# Nanobody changes against a nuclear transport factor 2 family protein

The target is a nuclear transport factor 2 family protein from a Chloroflexota bacterium.

Target sequence: MPIDEQELIDLQNDWMDAWQRQDRARLEVILAPEFTLTSARTDQLVDRAEWLRLLDAVKAESFAYSEFRIDVFGDAAVVRSRLTQVATVGDQRWDATFALTDVWIRRHGRWQVVARHSSNPPSQAFTD

Starting nanobody, numbered sequentially and not by an antibody scheme: QVQLQESGGGLVQPGGSLRLSCAASGRTYGLFAEGWFRQAPGKGREFVASINLSNGKTDYTDSVKGRFTISRDNAKNTMYLQMNNLKPEDTATYYCARIFLLFATSYTEGPTHWGQGTQVTVSS

Folding the sequences together gives this model.
């Protein structure tokens, strides 16, 4: 596996591990200042500050990535994956799977994530 | 911690109107909606209406469209449900809820915080 791809896989896991541990300092290193998130469930653009505020609301209990596909374009990379996460918000607990696209940029010898898009994978059926 | 408190329930005749309020305390976060759910005796809790806290977009279950209107006063941190042309089948305990949008796959699976409920009874 190319060195950049392994580093990006490690950073994907570091991101969710820091999220699970509520390690704000580490998250601020991983997230670029320009970080934004979009989701299939809302048409709201979520900026870095708003995403970090979720540490006060979301308790991530476990996670696992699968199905990594990583395309590196010099100092830019597109990481596609599936993420299964168990998390609690207030009285609700989810064991949910997400299809993810993450965009990373390397600056000053260091990768930071600049964008995440999260959608529901087709194999998870909505029950109407 | 978020706490939600409903008010405005009561007894009303068919065709009548009620306005429910849901006062929230605690921090409001982006990526949440607030909504109304109802539970008739012996039935499960069902989605009625929601309002997105960031952009104000609303959604309604089909059986209440054109009769119910959800709104929010952000300065008062209070959500409302205006219920017009009430029918006996609208009889239920009404709950306000906060819904986390980022993980939810449906409105019935998204609620993270619940109020205590307020009774709405529509009878002749």
């Amino acid at each position: 596996m190319p060195i950049d791809e392994q580093e990006l896989i490690d950073l994907q896991n570091d991101w969710m591990d820091a999220w699970q541990r509520q390690d704000r300092a580490r998250l601020e290193v991983i997230l670029a200042p320009e970080f934004t998130l979009t989701s299939a469930r809302t048409d709201q653009l979520v900026d870095r500050a708003e995403w970090l505020r979720l540490l006060d609301a979301v308790k991530a209990e476990s996670f696992a990535y699968s199905e990594f596909r990583i395309d590196v374009f010099g100092d830019a990379a597109v990481v596609r994956s599936r993420l299964t996460q168990v998390a609690t918000v207030g009285d609700q607990r989810w064991d949910a799977t997400f299809a993810l696209t993450d965009v990373w940029i390397r600056r000053h010898g260091r990768w930071q994530v600049v964008a995440r898009h999260s959608s529901n994978p087709p194999s998870q059926a909505f029950t109407d | 911690q978020v706490q939600l408190q409903e008010s405005g329930g009561g007894l009303v005749q068919p065709g009548g109107s009620l306005r429910l309020s849901c006062a929230a305390s605690g921090r409001t976060y982006g990526l949440f909606a607030e909504g109304w759910f109802r539970q008739a005796p012996g039935k499960g809790r069902e989605f009625v209406a929601s309002i997105n806290l960031s952009n104000g977009k609303t959604d309604y279950t089909d059986s209440v469209k054109g009769r119910f209107t959800i709104s929010r006063d952000n300065a008062k941190n209070t959500m409302y449900l205006q219920m017009n042309n009430l029918k006996p089948e609208d009889t239920a305990t009404y709950y306000c809820a906060r819904i986390f949008l980022l993980f939810a796959t449906s409105y019935t699976e998204g609620p993270t915080h619940w109020g205590q409920g307020t009774q709405v009874t529509v009878s002749s």

Every structure and effect on binding described here comes from a model that predicts complexes and rates their interfaces, and none is measured.

## CDR2 at the polar edge

The first mutant carries S54K in CDR2, and predicted affinity increases. S54 hydrogen-bonds to target Q44 and rests against it. Lysine still lies along Q44, but reaches on to form a hydrogen bond with the backbone of target L45 and a salt bridge with target E50. Its length and positive charge probably suit this acidic neighbor. Elsewhere, binder N52 gains a hydrogen bond to target Q44, and the backbone of binder P111 gains one to target Q92. This mutant becomes the parent, the design on which further changes are made.

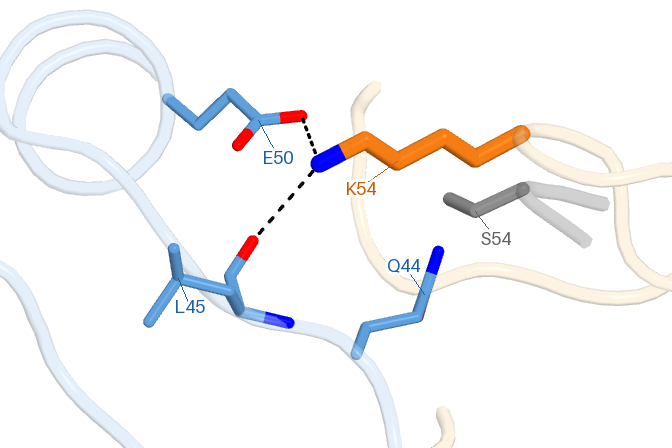
S54K beside target Q44, L45 and E50, with the old side chain gray, the new one orange and target residues blue. Only one of the repeated predictions is pictured each time, with dashes for its possible hydrogen bonds; the description keeps to bonds found in a majority of the models.

## CDR3 and CDR1 on the hydrophobic patch

With F103Q in CDR3, predicted affinity falls sharply. In the parent, the F103 ring sits among target V58, A87, W94 and F98, while its backbone hydrogen-bonds to target R41. The mutant cannot be placed reliably on the target. A polar amide is probably a poor substitute for a ring in such nonpolar surroundings, and F103 stays.

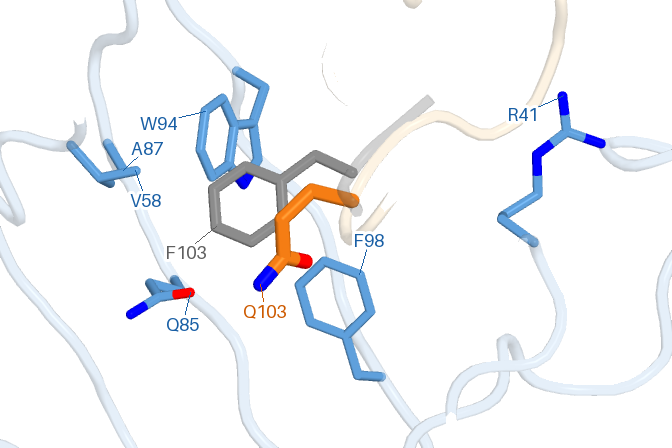
F103Q among target R41, V58, A87, W94 and F98.

The CDR1 mutant L31F scores below the parent. Leucine lies against target Q44, V46 and L54. Phenylalanine keeps L54 but trades the loop residues for R53 and A57 on the target helix, and binder L102 also settles against L54. The larger ring seems to fit less well between loop and helix, so the parent keeps leucine.

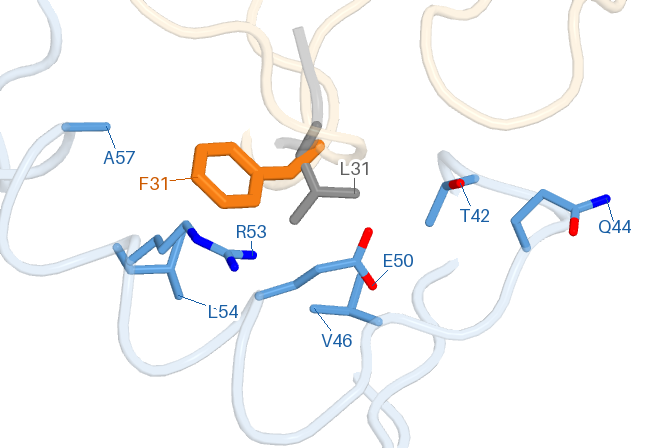
L31F with target Q44, V46, R53, L54 and A57.

L102I, in CDR3, is expected to give a weaker binder. Leucine only grazes target L37, S39, R41, T42 and L54. Isoleucine makes similarly light contact, exchanging L37 and L54 for V46 and F98, and the backbone hydrogen bond from binder P111 to target Q92 disappears. Branching closer to the backbone may disturb the loop, though these faint contacts do not settle the cause.

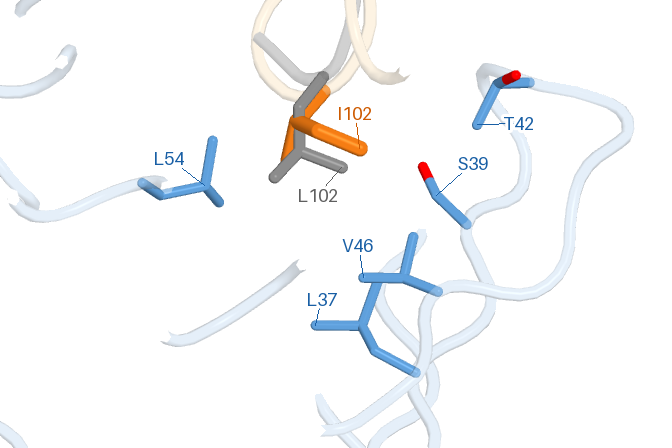
L102I near target L37, S39, T42, V46 and L54.

The next mutant combines Y29D in CDR1 with F103K in CDR3, and it scores far below the parent. Y29 only brushes target R53, D56 and A57, whereas F103 occupies the patch formed by target V58, A87, W94 and F98. The model finds no dependable arrangement for the pair of proteins. Burying a charged lysine is a plausible cause, in line with F103Q, but the effect of Y29D cannot be separated out.

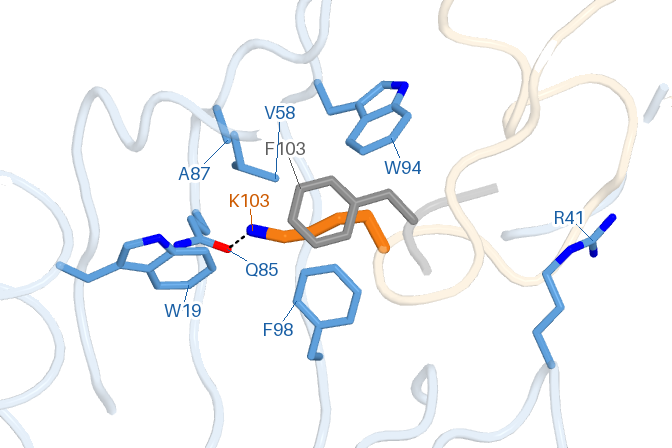
The F103K change among target R41, V58, A87, W94 and F98.

## Contacts at target D43 and around W94

K57R in CDR2 leaves predicted affinity about the same. Lysine forms a salt bridge with target D43, and arginine forms it too. Either positive side chain appears to fit beside this acidic loop residue, and the parent keeps K57.

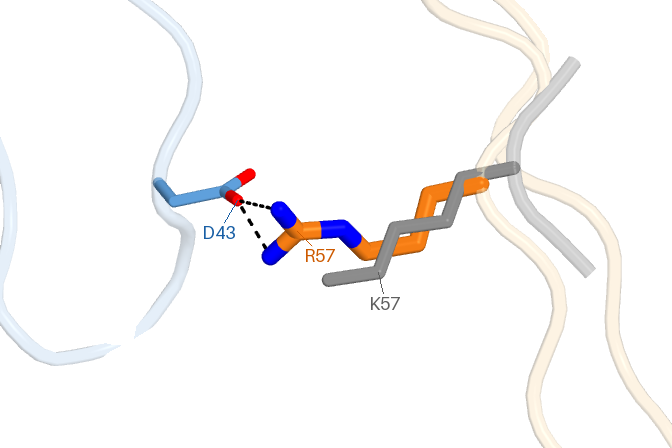
K57R beside target D43.

Predicted affinity decreases steeply with T112D in CDR3. Threonine nestles against target V89, Q92 and W94, and its backbone hydrogen-bonds to the backbone of target D91. With aspartate there is no trustworthy complex from which to read contacts. The change removes a methyl group and would bring negative charge near both nonpolar side chains and the acidic D91, which could explain the loss.

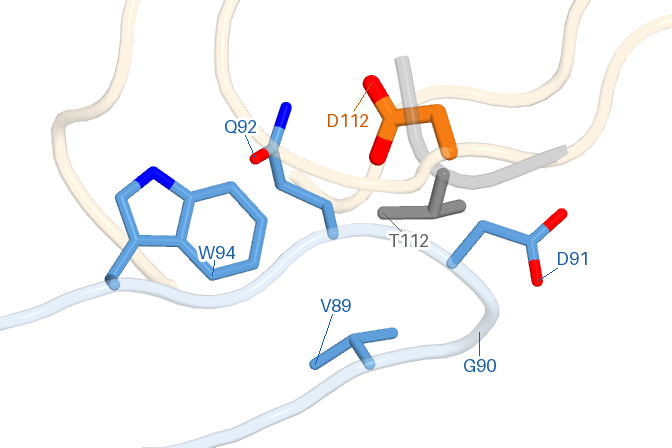
T112D, overlaid on the parent's pose, with target V89, G90, D91, Q92 and W94.

The F103W mutant scores about level with the parent. Tryptophan keeps the contacts with target V58, A87, W94 and F98 and adds Q85, but the backbone hydrogen bond to target R41 goes. Binder F100 also loses target V58, and binder P111 loses its bond to target Q92. Set beside F103Q, this suggests that the site accepts large aromatic side chains, with no net benefit from extra bulk. F103 is retained.

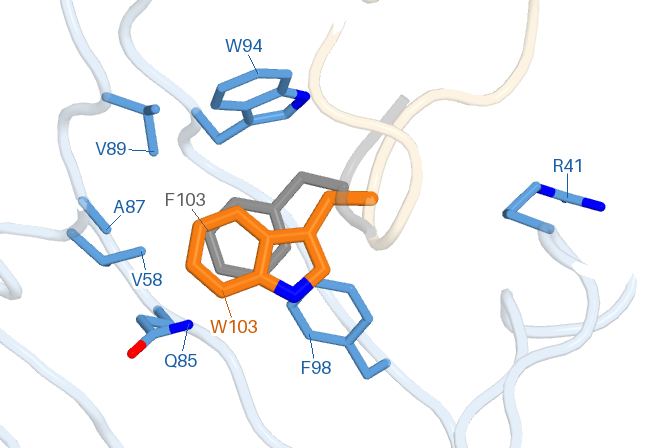
F103W among target V58, Q85, A87, W94 and F98.

When E109D and H113N are made together in CDR3, predicted affinity rises. The backbone of E109 hydrogen-bonds to target Q92, and that of D109 bonds to both Q92 and W94. H113 rests on target G90, which N113 only skims, and binder L31 loses its packing against target Q44. The shorter acid may let the CDR3 backbone sit better against the target, but neither change is tested alone, so the gain belongs to the pair. Both join S54K in the parent.

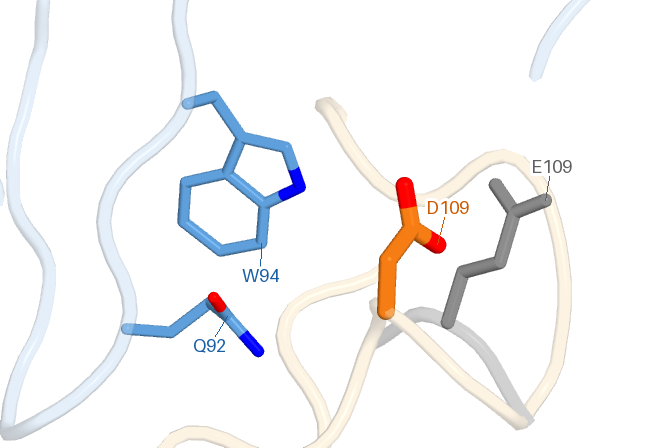
The E109D change beside target Q92 and W94.

F100M, also in CDR3, is expected to be a weaker binder than this new parent. Phenylalanine spans target L54, V58, V89 and W94, and methionine keeps only W94. Binder K54 gains packing against target E50 and the backbone of binder T105 bonds to target R41, apparently without making up the difference. A broad ring probably covers this surface better than a narrow, flexible chain.

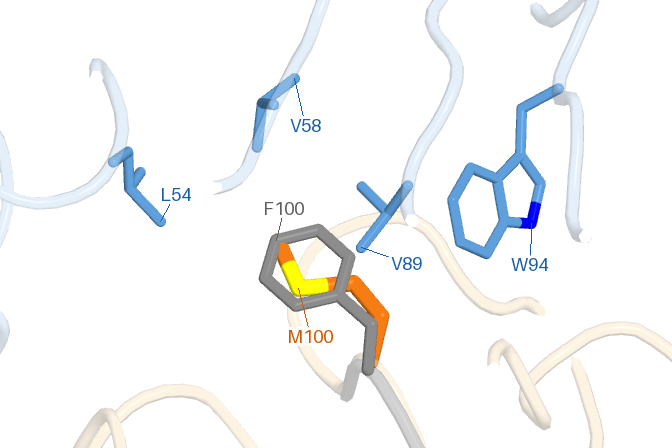
F100M with target L54, V58, V89 and W94.

## CDR1 and CDR2 along the target helix and adjoining loop

With R27H in CDR1, predicted affinity is essentially unchanged. Arginine makes only glancing contact with target R53 and D56 in this parent, and histidine has no lasting partner. Binder Y29 also loses its packing against target R53. These peripheral contacts seem to contribute little, and the change is not carried forward.

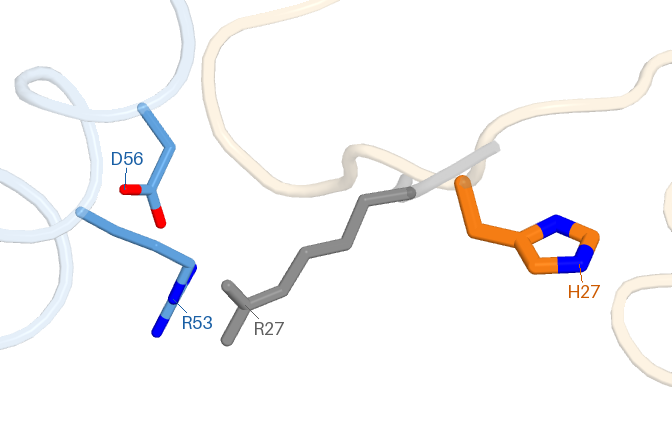
R27H near target R53 and D56.

K57T in CDR2 scores about the same as the parent. The salt bridge to target D43 disappears, and threonine makes no stable contact in its place. Meanwhile binder K54 gains packing against target E50, and binder Y29 comes away from target R53. Together with K57R, this suggests that the bridge is dispensable, as is common for charge pairs exposed to water. K57 stays.

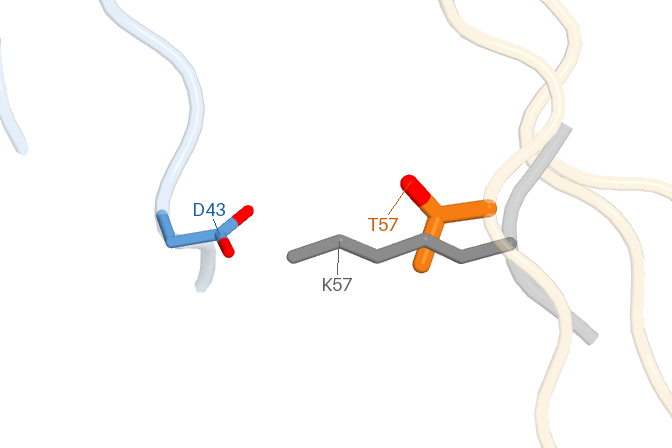
K57T beside target D43.

Predicted affinity falls with L31Y in CDR1. Leucine contacts target V46 and L54. Tyrosine lies against L54 and A57 and hydrogen-bonds to the backbone of target R53, while binder L102 gains packing against L54. As with L31F, the ring favors the helix and gives up V46. The new hydrogen bond does not rescue it, which suggests that leucine's smaller, branched shape matters more here.

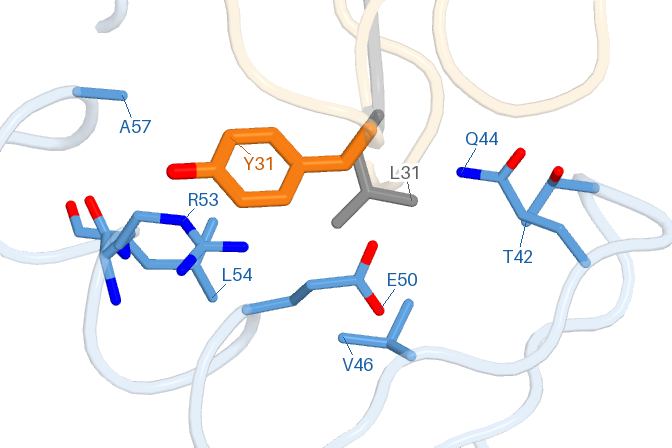
L31Y with target V46, R53, L54 and A57.

N52D in CDR2 is expected to give a stronger binder. Asparagine hydrogen-bonds to target Q44. Aspartate keeps that bond, packs against Q44 and adds a hydrogen bond to target T42. The backbone of binder L31 also bonds to Q44, although binder L31 and F100 both lose packing against target L54. A carboxylate accepts hydrogen bonds through both oxygens, which may suit the donors on this polar loop. N52D enters the parent.

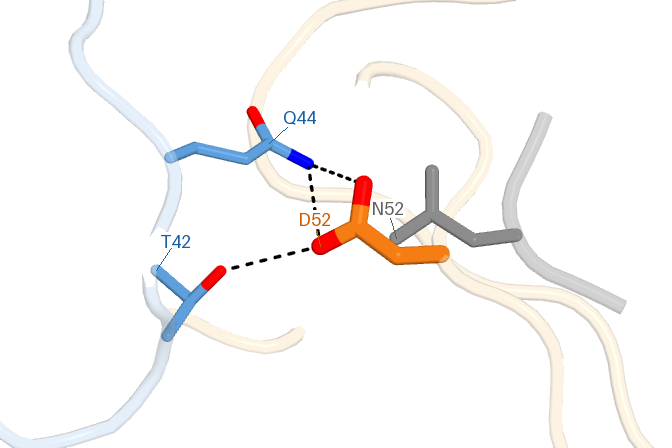
N52D beside target T42 and Q44.

## The target's R41 loop and V89 to W94 segment

Pairing N55D in CDR2 with T112I in CDR3 makes predicted affinity fall sharply. N55 lightly touches target D43 and Q44, while D55 hydrogen-bonds to Q44 and lies against it. I112 retains threonine's contacts with target V89, Q92 and W94 and its backbone bond to D91. Binder L31 and F100 regain target L54, but binder Y29 loses target R53 and A57, and binder F32 loses A57. Contacts at the changed positions do not explain so large a drop. The loosening of CDR1 may contribute, and this mutant alone cannot show which change is responsible.

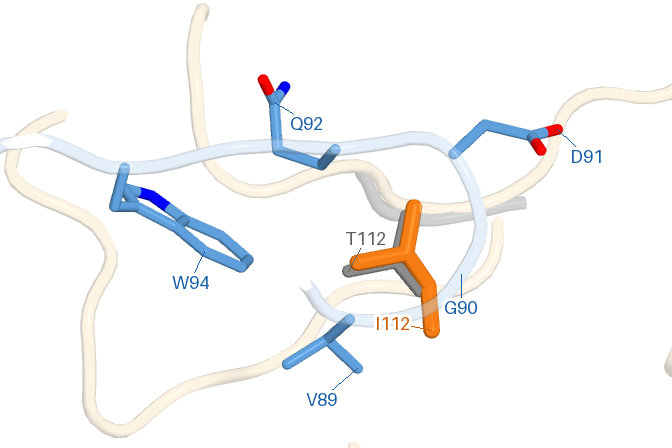
The T112I change with target V89, G90, D91, Q92 and W94.

The CDR3 mutant with L102N and F103L scores far below the parent. In the parent, L102 grazes target S39, R41, F98 and S118, and F103 presses against target A87, W94 and F98. The mutant yields no reliable binding geometry. Adding polarity at one position while removing the ring at the next probably leaves too little nonpolar surface for this patch, though the share of each is unknown.

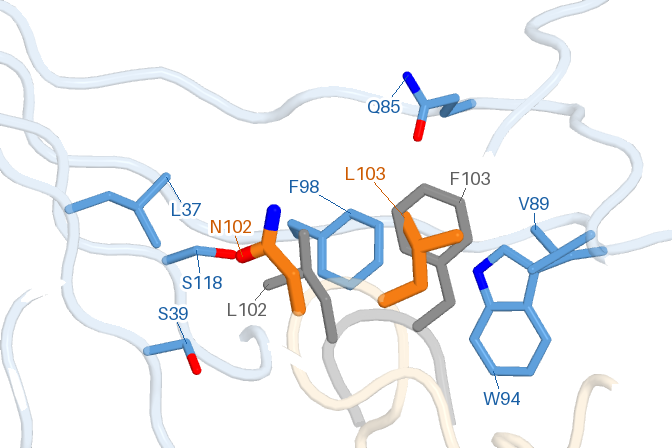
L102N and F103L among target L37, S39, W94, F98 and S118.

With A104G in CDR3, predicted affinity decreases. The alanine backbone hydrogen-bonds to target R41, whereas glycine only brushes R41 and W94. Binder D52 loses its bond to target T42, and the backbones of binder D109 and P111 lose theirs to target Q92, although binder L31 regains target L54. Glycine's added flexibility may loosen the loop shape that presents these backbone groups. The parent keeps A104.

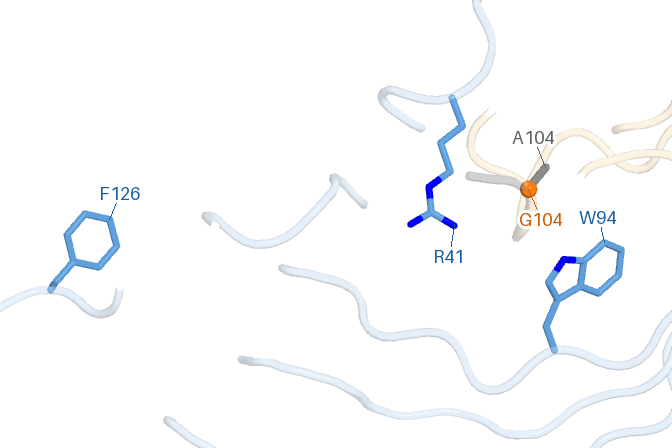
A104G near target R41, W94 and F126.

Combining A104G with T112I gives a mutant expected to be a much weaker binder than the parent. G104 again lacks the bond to target R41, and binder D109 and P111 again lose their bonds to target Q92. I112 keeps target V89, Q92 and the backbone bond to D91 but exchanges W94 for G90, while binder N113 gains a hydrogen bond to D91. The drop exceeds that of A104G alone, which points to an added cost from isoleucine in this background. It may be too bulky, or threonine's hydroxyl may help shape the loop.

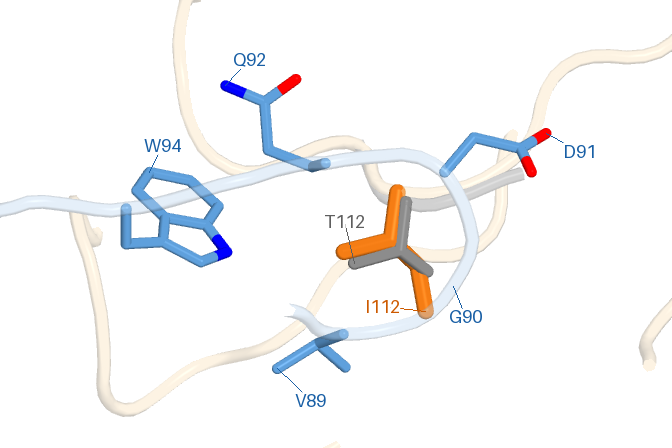
T112I in the mutant that also carries A104G, with target V89, G90, D91, Q92 and W94.

## What the target asks of a binder

The best design carries N52D, S54K, E109D and H113N. Its predicted affinity is far above that of the starting nanobody, and its interface is modelled with moderate confidence.

Final sequence: QVQLQESGGGLVQPGGSLRLSCAASGRTYGLFAEGWFRQAPGKGREFVASIDLKNGKTDYTDSVKGRFTISRDNAKNTMYLQMNNLKPEDTATYYCARIFLLFATSYTDGPTNWGQGTQVTVSS

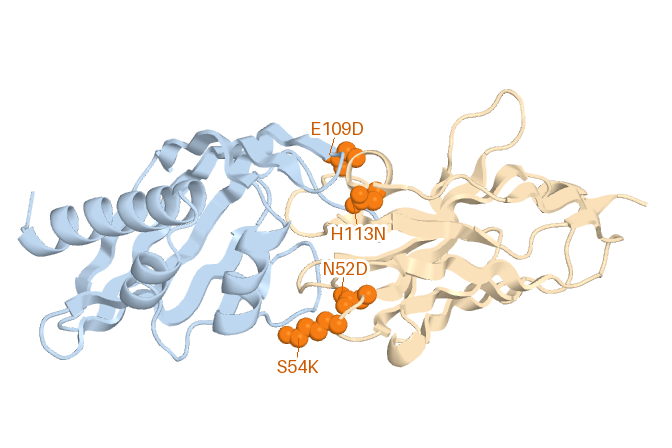
The final complex, with the target pale blue, the binder pale orange and side chains that differ from the start as orange spheres.

The predictions favor an aromatic core in CDR3, with F100 against target V58, V89 and W94, and F103 against target A87, W94 and F98. Tryptophan serves about equally at binder position 103. Around this core they favor leucine at 31 and 102, alanine at 104 with its backbone bonded to target R41, and threonine at 112 against target V89, Q92 and W94. Binder D109 and N113 are favored as a pair, with the D109 backbone bonding to target Q92 and W94.

At the polar edge, the predictions favor aspartate at binder position 52 to engage target T42 and Q44, and lysine at 54 to reach target E50 and the L45 backbone. Binder positions 27 and 57 tolerate the changes tried, even the loss of a salt bridge.

They argue against a polar side chain at binder position 103, methionine at 100, aromatic rings at 31, isoleucine at 102, glycine at 104, and aspartate or probably isoleucine at 112.